# Designing a minibinder against an archaeal GINS family protein

The target is a DNA replication complex GINS family protein from the TACK group of archaea, and the sequence used here may be one domain of it.

Target sequence: MLRSDSDSINSIVVEQIKRFEVDFLNSMTKVKVLVGGHKIKTGEGSVIELEEGSTVEVERWIAEELVRSGIAAPRDEVQLDRVALNRLRWLETSVSSEYLRPVPQGFYPLARRLLKSARATNPELANEVDSAIREIVNARIRKIVRLAIAPNIMTEVYASLQPEEQLLYNVIYGCLNAWKDGVLGAEWK

The binder is a 65-residue miniprotein.

Starting sequence: MSKESLERLEKAYEAAKKNPNIDKEKLKNVKEDYEDAKAGKYDDAIAFPFYRPDGTYVGYAIIER

This is the structural model for those sequences.
């Protein structure tokens, strides 16, 4: 028996997206210490001494505060800036492909940060960034729906999806299979 | 420590107390740091907490010189 529970499903999706943001902020990133002589004491009992000119690896939520405070600068090889975003847009929309193109790990949190930064700079930049993100997202949604229609997904293809995209795939795949079972299931045989 | 940072640390301690699954050592640590901050241990320091979007306490950090 199939039940419609769209409010519950919507709440689960929203909650999981928020959990992925937390997972992103708990992931490690490298920063270069600009101002020495500080130390970081964490609630887990860790103490990190910050020596000027050194590279330290910390959780992103700590890194963001160090950068905001002027104590450190990002030293991560993986960044999402406007140039990278426009290249991803071209790859995802301009190249004829049935498959999702590679995006940086943490693409969705990074895209949100780029848009927030653009909004703090000027409206024209914000509109350009917002439009590019939406084009990428819409193109990837179409490809994820196509994957969900198929009876199976290759393990490596599923593993290449961002967490937000795996969530989307799982919801659509489950809904489509329940629908197919309702239309063509055993009770009609 | 600034009034603003002390308030953040107090809020973190209160949120940690409300978390029934919190590790006892983590709760002890935030309590001790809050009490130390009130007592004037930290001079030129910034405290900032980390929460889940629903307000659930995850942790805190203090940056001190």
């Amino acid at each position: 028996m199939l039940r419609s529970d769209s409010d519950s499903i919507n709440s689960i999706v929203v909650e999981q997206i928020k959990r992925f943001e937390v997972d992103f902020l708990n992931s490690m990133t490298k920063v270069k210490v600009l101002v020495g002589g500080h130390k970081i004491k964490t609630g887990e009992g860790s103490v990190i001494e910050l020596e000027e000119g050194s590279t330290v690896e910390v959780e992103r939520w700590i890194a963001e505060e160090l950068v905001r405070s002027g104590i450190a600068a990002p030293r991560d090889e993986v960044q999402l800036d406007r140039v990278a975003l426009n290249r991803l847009r071209w790859l995802e929309t301009s190249v004829s492909s049935e498959y999702l193109r590679p995006v940086p790990q943490g693409f969705y949190p990074l895209a949100r940060r780029l848009l927030k930064s653009a909004r703090a700079t000027n409206p024209e930049l914000a509109n350009e960034v917002d439009s590019a993100i939406r084009e990428i997202v819409n193109a990837r949604i179409r490809k994820i729906v196509r994957l969900a229609i198929a009876p199976n997904i290759m393990t490596e293809v599923y593993a290449s999806l961002q967490p937000e995209e795996q969530l989307l795939y799982n919801v659509i795949y489950g809904c489509l299979n329940a629908w197919k079972d309702g239309v063509l299931g055993a009770e009609w045989k | 420590m600034s009034k603003e940072s002390l308030e953040r640390l107090e809020k973190a301690y209160e949120a940690a107390k409300k978390n029934p699954n919190i590790d006892k050592e983590k709760l002890k640590n935030v309590k001790e740091d809050y009490e130390d901050a009130k007592a004037g241990k930290y001079d030129d320091a910034i405290a900032f907490p980390f929460y889940r979007p629903d307000g659930t306490y995850v942790g805190y950090a203090i940056i001190e010189r």

The site has two parts. A stretch of target strand and loop runs from His38 through Lys39 and Lys41 to Gly43 and Glu44. Beside it, helices present the target's Val22, Leu25, Trp61, Ile62 and Leu66, with charged residues such as Lys18 and Glu65 nearby.

In the starting design, the binder's second strand pairs with the target's strand through backbone hydrogen bonds. Its first strand lays Phe48 and Phe50 against the helices, and its second helix makes salt bridges to the target's Lys41 and Glu44.

All structures and binding effects here are computed, and none is measured. Each variant is compared with the baseline, the best design up to that point.

## 1. Glu64 to Tyr

Binder Glu64, on the second strand, packs against the target's Lys39, forming both a salt bridge and a backbone hydrogen bond with it.

The variant is predicted to bind more tightly and becomes the baseline. Tyr64 gives up the salt bridge but keeps the backbone bond and the packing. Elsewhere, binder Tyr60 gains contact with target Thr42, while binder Lys26 stops packing on target Glu44. An aromatic ring can lie along a lysine's hydrocarbon stem, which may be worth more than an exposed charge pair.

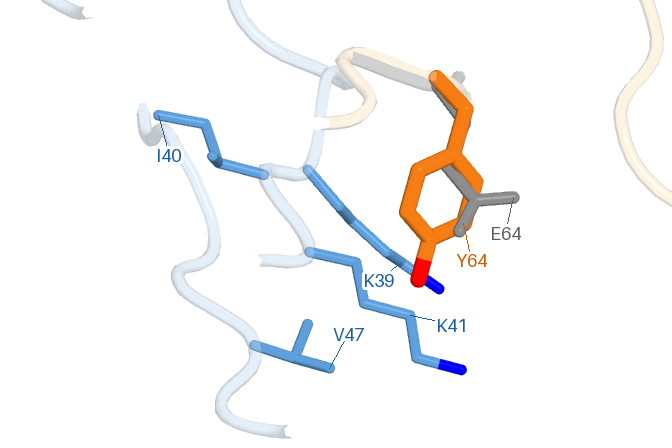
Glu64 to Tyr near target Lys39, Ile40, Lys41 and Val47, with the old side chain gray, the new one orange and the target's residues blue. These views use one predicted model apiece and draw its polar contacts as dashes; a bond that most other predictions lack is treated as absent in the text.

## 2. Ile62 to Val

Binder Ile62 sits midway along the second strand, where its backbone hydrogen-bonds to that of the target's Lys41.

Predicted binding is weaker, so isoleucine stays. Val62 keeps the backbone bond, though binder Tyr60 loses its contact with target Thr42. Valine is shorter by one carbon and may support the strand less well, but the contacts offer no direct explanation.

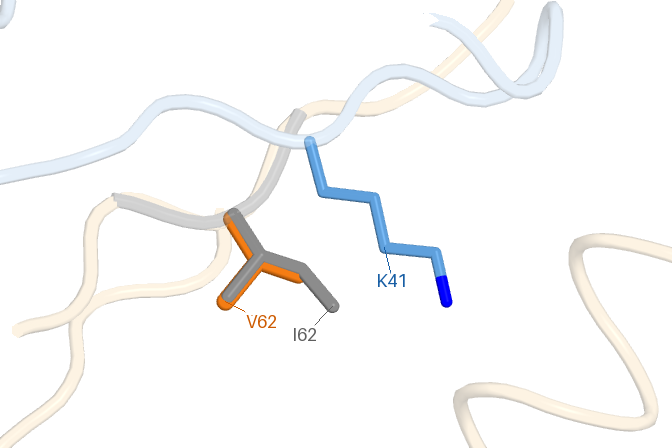
Ile62 to Val beside target Lys41.

## 3. Phe50 to Leu

On the binder's first strand, Phe50 rests against a hydrophobic patch formed by the target's Val22, Leu25 and Trp61.

With leucine, the design is predicted to bind more tightly, and the substitution is carried forward. Leu50 touches only Trp61, while binder Pro53 gains contact with target Arg19. The smaller side chain may let this region settle more comfortably, although the contacts alone do not account for the improvement.

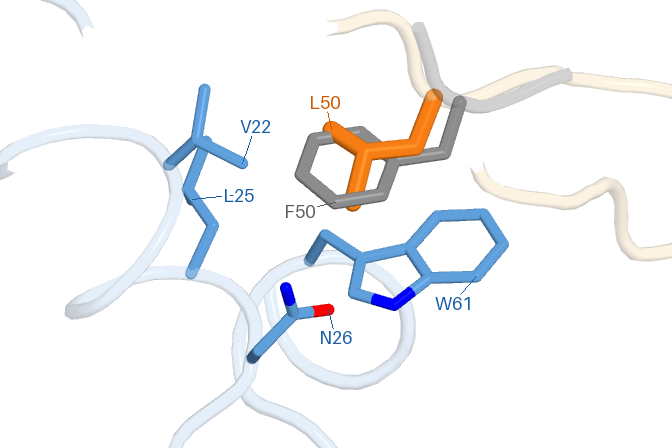
Phe50 to Leu among target Val22, Leu25, Asn26 and Trp61.

## 4. Ile62 to Val with Leu50 in place

The same shortening of binder Ile62 is applied to the new baseline. As before, this residue pairs through its backbone with the target's Lys41.

This time the variant is predicted to bind far more weakly, and it is dropped. The backbone bond survives, and the only loss is a close approach between binder Lys41 and target Lys41, which ought to be a relief. The contacts therefore leave the result unexplained. The agreement across both backgrounds suggests that isoleucine matters to the binder's own packing.

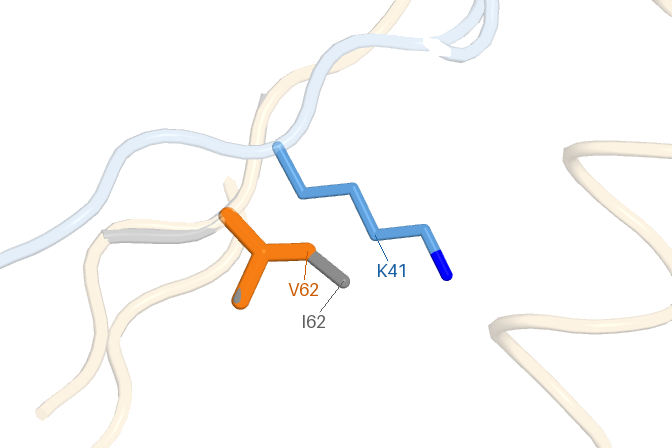
Ile62 to Val in the Leu50 background, beside target Lys41.

## 5. Ala39 to Lys, Pro49 to Gly and Tyr60 to Ser

Binder Ala39, in the second helix, has no lasting contact with the target, and Pro49, on the first strand, only grazes target Trp61. Tyr60, on the second strand, packs on target Thr42 and Gly43 and makes a backbone hydrogen bond to Gly43.

Together the substitutions are predicted to tighten binding, and all three enter the baseline. Lys39 and Gly49 engage the target no more than their predecessors, and Ser60 keeps just the backbone bond. Binder Asn29 moves its hydrogen bond from the backbone of target Gly43 to that of Glu44 and packs on Gly45, while binder Leu50 reaches target Val22. Target Lys41 loses its packing with binder Asp33 and its closeness to binder Lys41. A small reseating of the binder may be responsible, but no single substitution can take the credit.

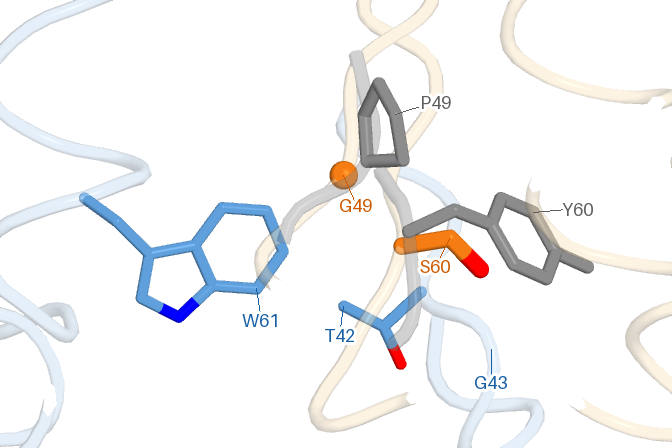
Tyr60 to Ser and Pro49 to Gly, with target Thr42, Gly43 and Trp61.

## 6. Val30 to Pro, Gly59 to Lys and Arg65 to Trp

Binder Val30, in the second helix, brushes target Gly43, and Gly59, on the second strand, lightly touches target Trp61. The binder's last residue, Arg65, packs against target His38.

The combination is predicted to bind much more weakly and is set aside. Trp65 still meets His38, and Lys59 adds a hydrogen bond to target Asn26, a salt bridge to Glu59 and packing on Trp61. However, Pro30 makes no steady contact, binder Lys26 loses its salt bridge to target Glu44, and binder Asn29 slips back to Gly43. Proline may distort the helix that carries these residues, though its effect is not isolated here.

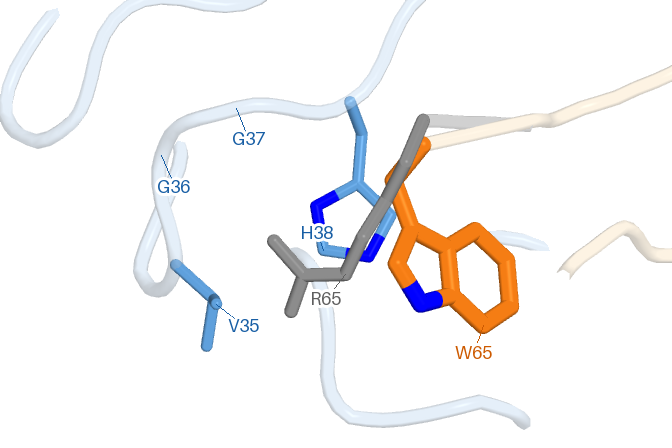
Arg65 to Trp beside target Val35, Gly36, Gly37 and His38.

## 7. Lys26 to His, Gly49 to Trp and Ala61 to Arg

Binder Lys26 packs on target Glu44 and forms a salt bridge with it. Binder Gly49 skims target Trp61, while binder Ala61 sits against target Trp61 and Ile62.

Predicted binding is far weaker, and the baseline stands. The variant cannot be placed reliably on the target, so its contacts are unknown. Large side chains at 49 and 61 could crowd target Trp61, and a mostly neutral histidine would be a poorer partner for Glu44. Any of these could contribute.

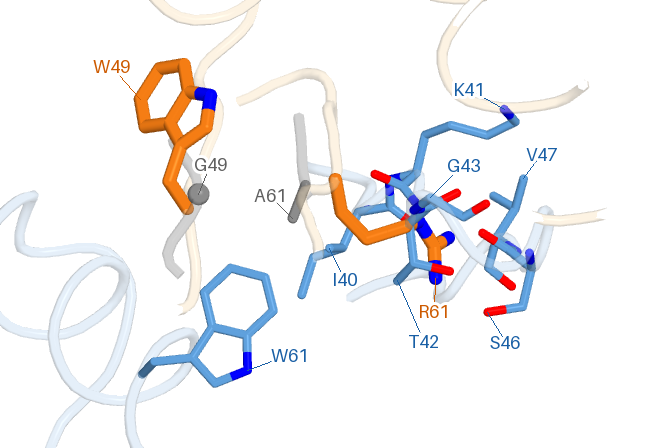
Ala61 to Arg and Gly49 to Trp, laid onto the earlier design's pose, with target Ile40 to Gly43, Ser46, Val47 and Trp61.

## 8. Phe48 to Tyr

Binder Phe48, on the first strand, lies against the target's Trp61, Ile62 and Glu65.

The variant is predicted to bind about as tightly as the baseline, which keeps Phe48. Tyr48 holds on to Trp61 and Glu65 but loses Ile62. Binder Leu50 gains target Asn26, and binder Ile63 loses target Glu65. The added hydroxyl seems to be accommodated without being useful.

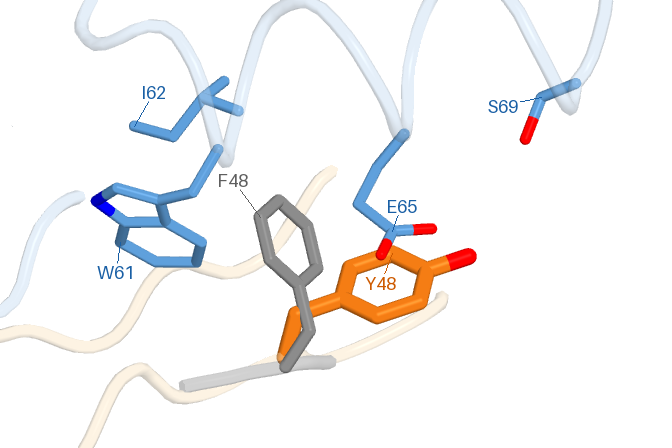
Phe48 to Tyr near target Trp61, Ile62, Glu65 and Ser69.

## 9. Leu50 to Arg

In the current baseline, binder Leu50 covers the target's Val22, Leu25 and Trp61.

Arginine is predicted to weaken binding and is not kept. It still packs on Leu25 and Trp61 and hydrogen-bonds to target Asn26, but it loses Val22. Binder Pro53 also loses target Arg19, and binder Ala61 loses target Ile62. The new hydrogen bond probably does not repay the cost of putting a long, charged side chain on a hydrophobic patch.

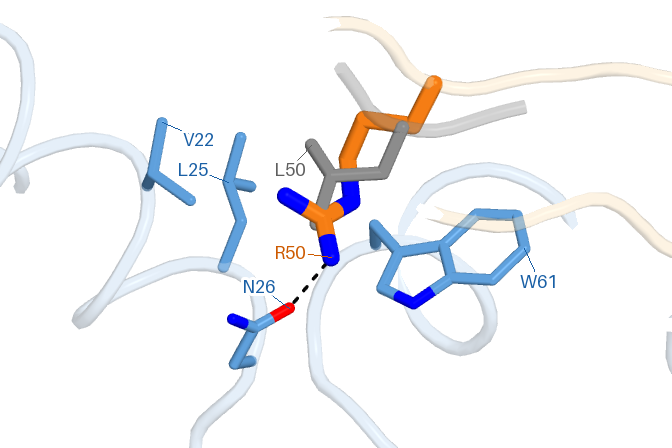
Leu50 to Arg among target Val22, Leu25, Asn26 and Trp61.

## 10. Arg65 to Lys

Binder Arg65 lies just past the second strand and leans on the target's His38.

Predicted binding is essentially unchanged, so Arg65 remains. Lysine keeps both the positive charge and the packing on His38, suggesting that arginine's guanidinium group does nothing special here.

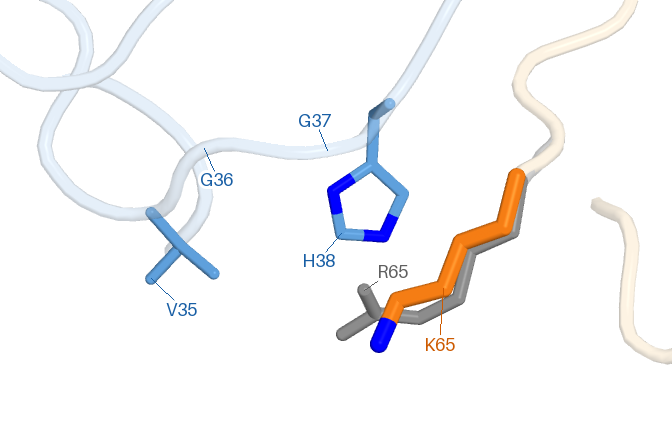
Arg65 to Lys beside target Val35, Gly36, Gly37 and His38.

## 11. Pro53 to Ser

Binder Pro53, in the loop between the strands, packs along a target helix at Glu15, Lys18 and Arg19.

The variant is predicted to bind about equally well and is not adopted. Ser53 stays against Lys18, loses Arg19 and hydrogen-bonds to Glu15. On this charged surface, a polar contact may roughly offset the lost packing.

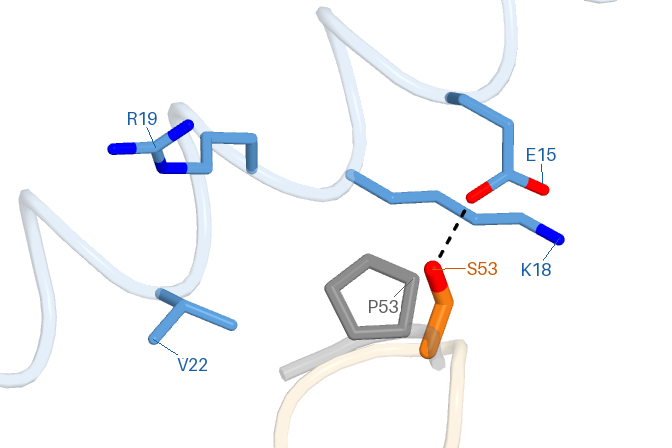
Pro53 to Ser near target Glu15, Lys18, Arg19 and Val22.

## 12. Phe48 to Met

This variant replaces the ring of binder Phe48, which contacts target Trp61, Ile62 and Glu65, with a flexible nonpolar chain.

There is no clear change in predicted binding, and Phe48 is retained. Met48 reaches the same target residues, and binder Leu50 picks up target Asn26. Taken with the tyrosine variant, this suggests that the position needs mostly nonpolar bulk, with or without a ring.

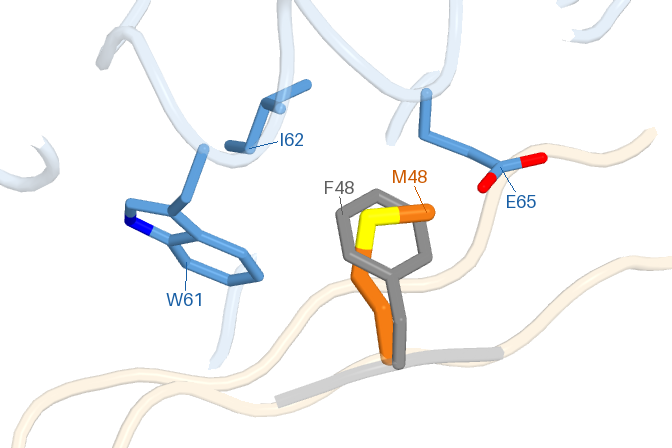
Phe48 to Met against target Trp61, Ile62 and Glu65.

## 13. Ile46 to Gln

Binder Ile46, on the first strand, packs against the target's Glu65.

Predicted binding stays level, leaving the baseline as it is. Gln46 gives up Glu65 and only brushes target Arg68 and Ser69. Binder Phe48 and Ile63 lose some packing, while binder Val30, Leu50 and Arg52 gain some, so the shifts may cancel.

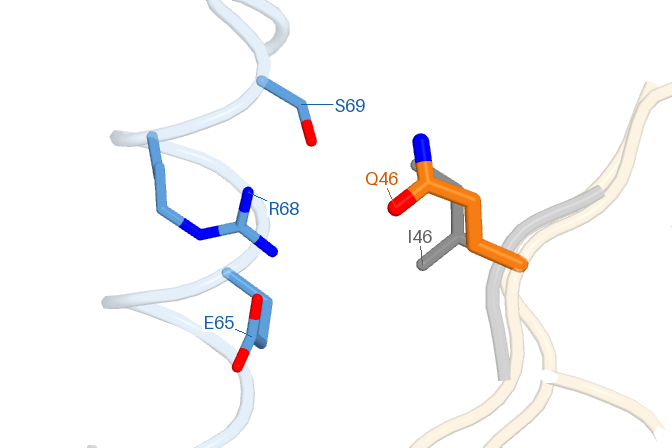
Ile46 to Gln near target Glu65, Arg68 and Ser69.

## 14. Ile46 to Met

Binder Ile46, which rests on target Glu65, is now exchanged for an unbranched nonpolar residue.

This variant is also predicted to bind much like the baseline, and Ile46 stays. Met46 leaves Glu65 and just grazes target Ser69, with nearby packing shifting much as it does for glutamine. Since polar and nonpolar replacements fare alike, the Glu65 contact appears dispensable.

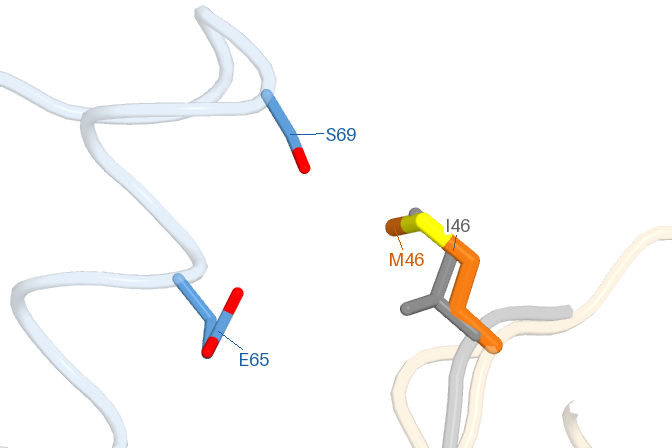
Ile46 to Met near target Glu65 and Ser69.

## 15. Arg65 to Tyr

Here binder Arg65, which packs on target His38, is replaced by a neutral aromatic residue.

The substitution makes little difference to predicted binding and is not carried forward. Tyr65 touches target Gly37 as well as His38, while binder Tyr64 loses its packing on target Lys41. The positive charge at 65 seems unnecessary.

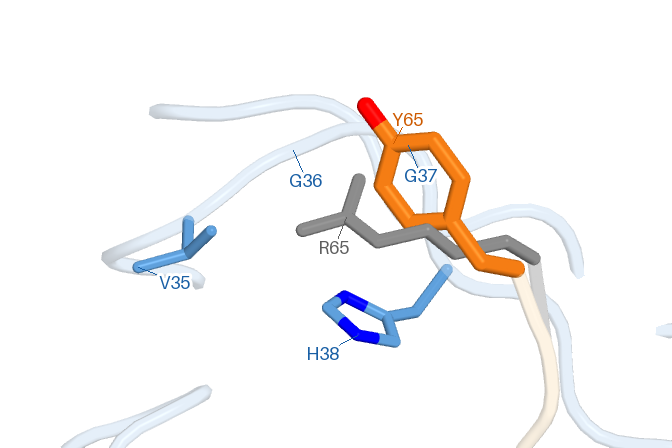
Arg65 to Tyr beside target Val35, Gly36, Gly37 and His38.

## 16. Arg65 to Gln

Glutamine puts a shorter, neutral polar side chain where binder Arg65 meets target His38.

Binding is again predicted to be about the same, so the baseline keeps arginine. Gln65 packs on His38 and adds a hydrogen bond to it. At the end of the chain, such a bond probably competes with water and gains little.

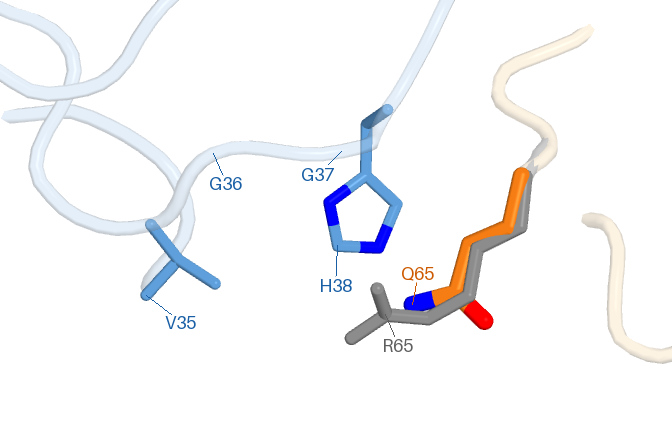
Arg65 to Gln beside target Val35, Gly36, Gly37 and His38.

## 17. Tyr57 to Asn

Binder Tyr57, in the loop before the second strand, makes only glancing contact with the target's Gly43.

Predicted binding is comparable to the baseline's, and Tyr57 is kept. Asn57 has no steady target contact. Binder Val30 and Asp33 gain some packing as binder Asn29 and Ala61 lose some, consistent with position 57 being peripheral.

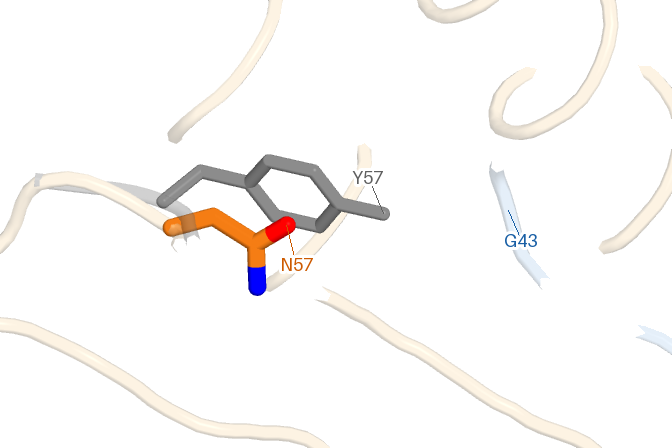
Tyr57 to Asn near target Gly43.

## The final design and what the target wants

The best design is variant 5, which carries Glu64 to Tyr, Phe50 to Leu, Ala39 to Lys, Pro49 to Gly and Tyr60 to Ser. It is predicted to bind far more tightly than the starting design, with a confidently modelled interface.

Final sequence: MSKESLERLEKAYEAAKKNPNIDKEKLKNVKEDYEDAKKGKYDDAIAFGLYRPDGTYVGSAIIYR

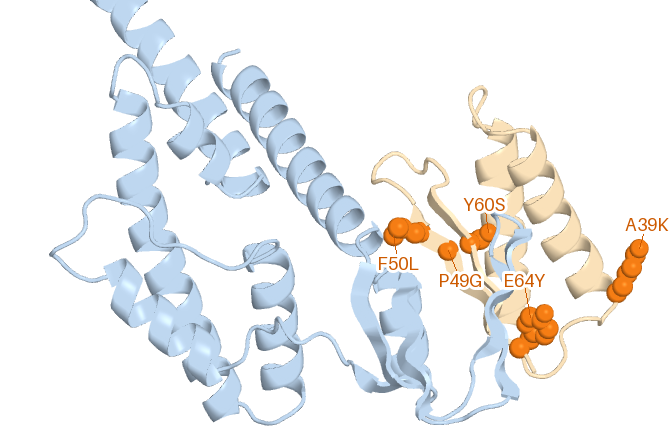
The final complex, with the target pale blue, the binder pale orange and side chains that differ from the start as orange spheres.

The predictions favor a binder whose residues 60, 62 and 64 pair through their backbones with target Gly43, Lys41 and Lys39. Side chains matter along this strand too: tyrosine is preferred to glutamate at 64, and isoleucine to valine at 62. Serine is enough at 60, at least alongside Gly49 and Lys39.

Against the target's helices, the predictions favor nonpolar side chains. Leucine is the best of those tried at binder position 50, while phenylalanine, methionine and tyrosine all serve at 48. Binder Ala61 and Ile63 complete this surface over target Trp61, Ile62 and Leu66. From the binder's helix, Lys26 and Asn29 hold target Glu44, and Asp33 pairs with target Lys41, though none is tested alone. Binder positions 46, 53, 57 and 65 tolerate the single substitutions tried, without clear gain.

The predictions argue against valine at 62 and arginine at 50. On the weaker evidence of combined substitutions, they also caution against proline in the binder's second helix, losing the salt bridge to target Glu44, and bulky side chains at binder positions 49, 59 and 61 beside target Trp61.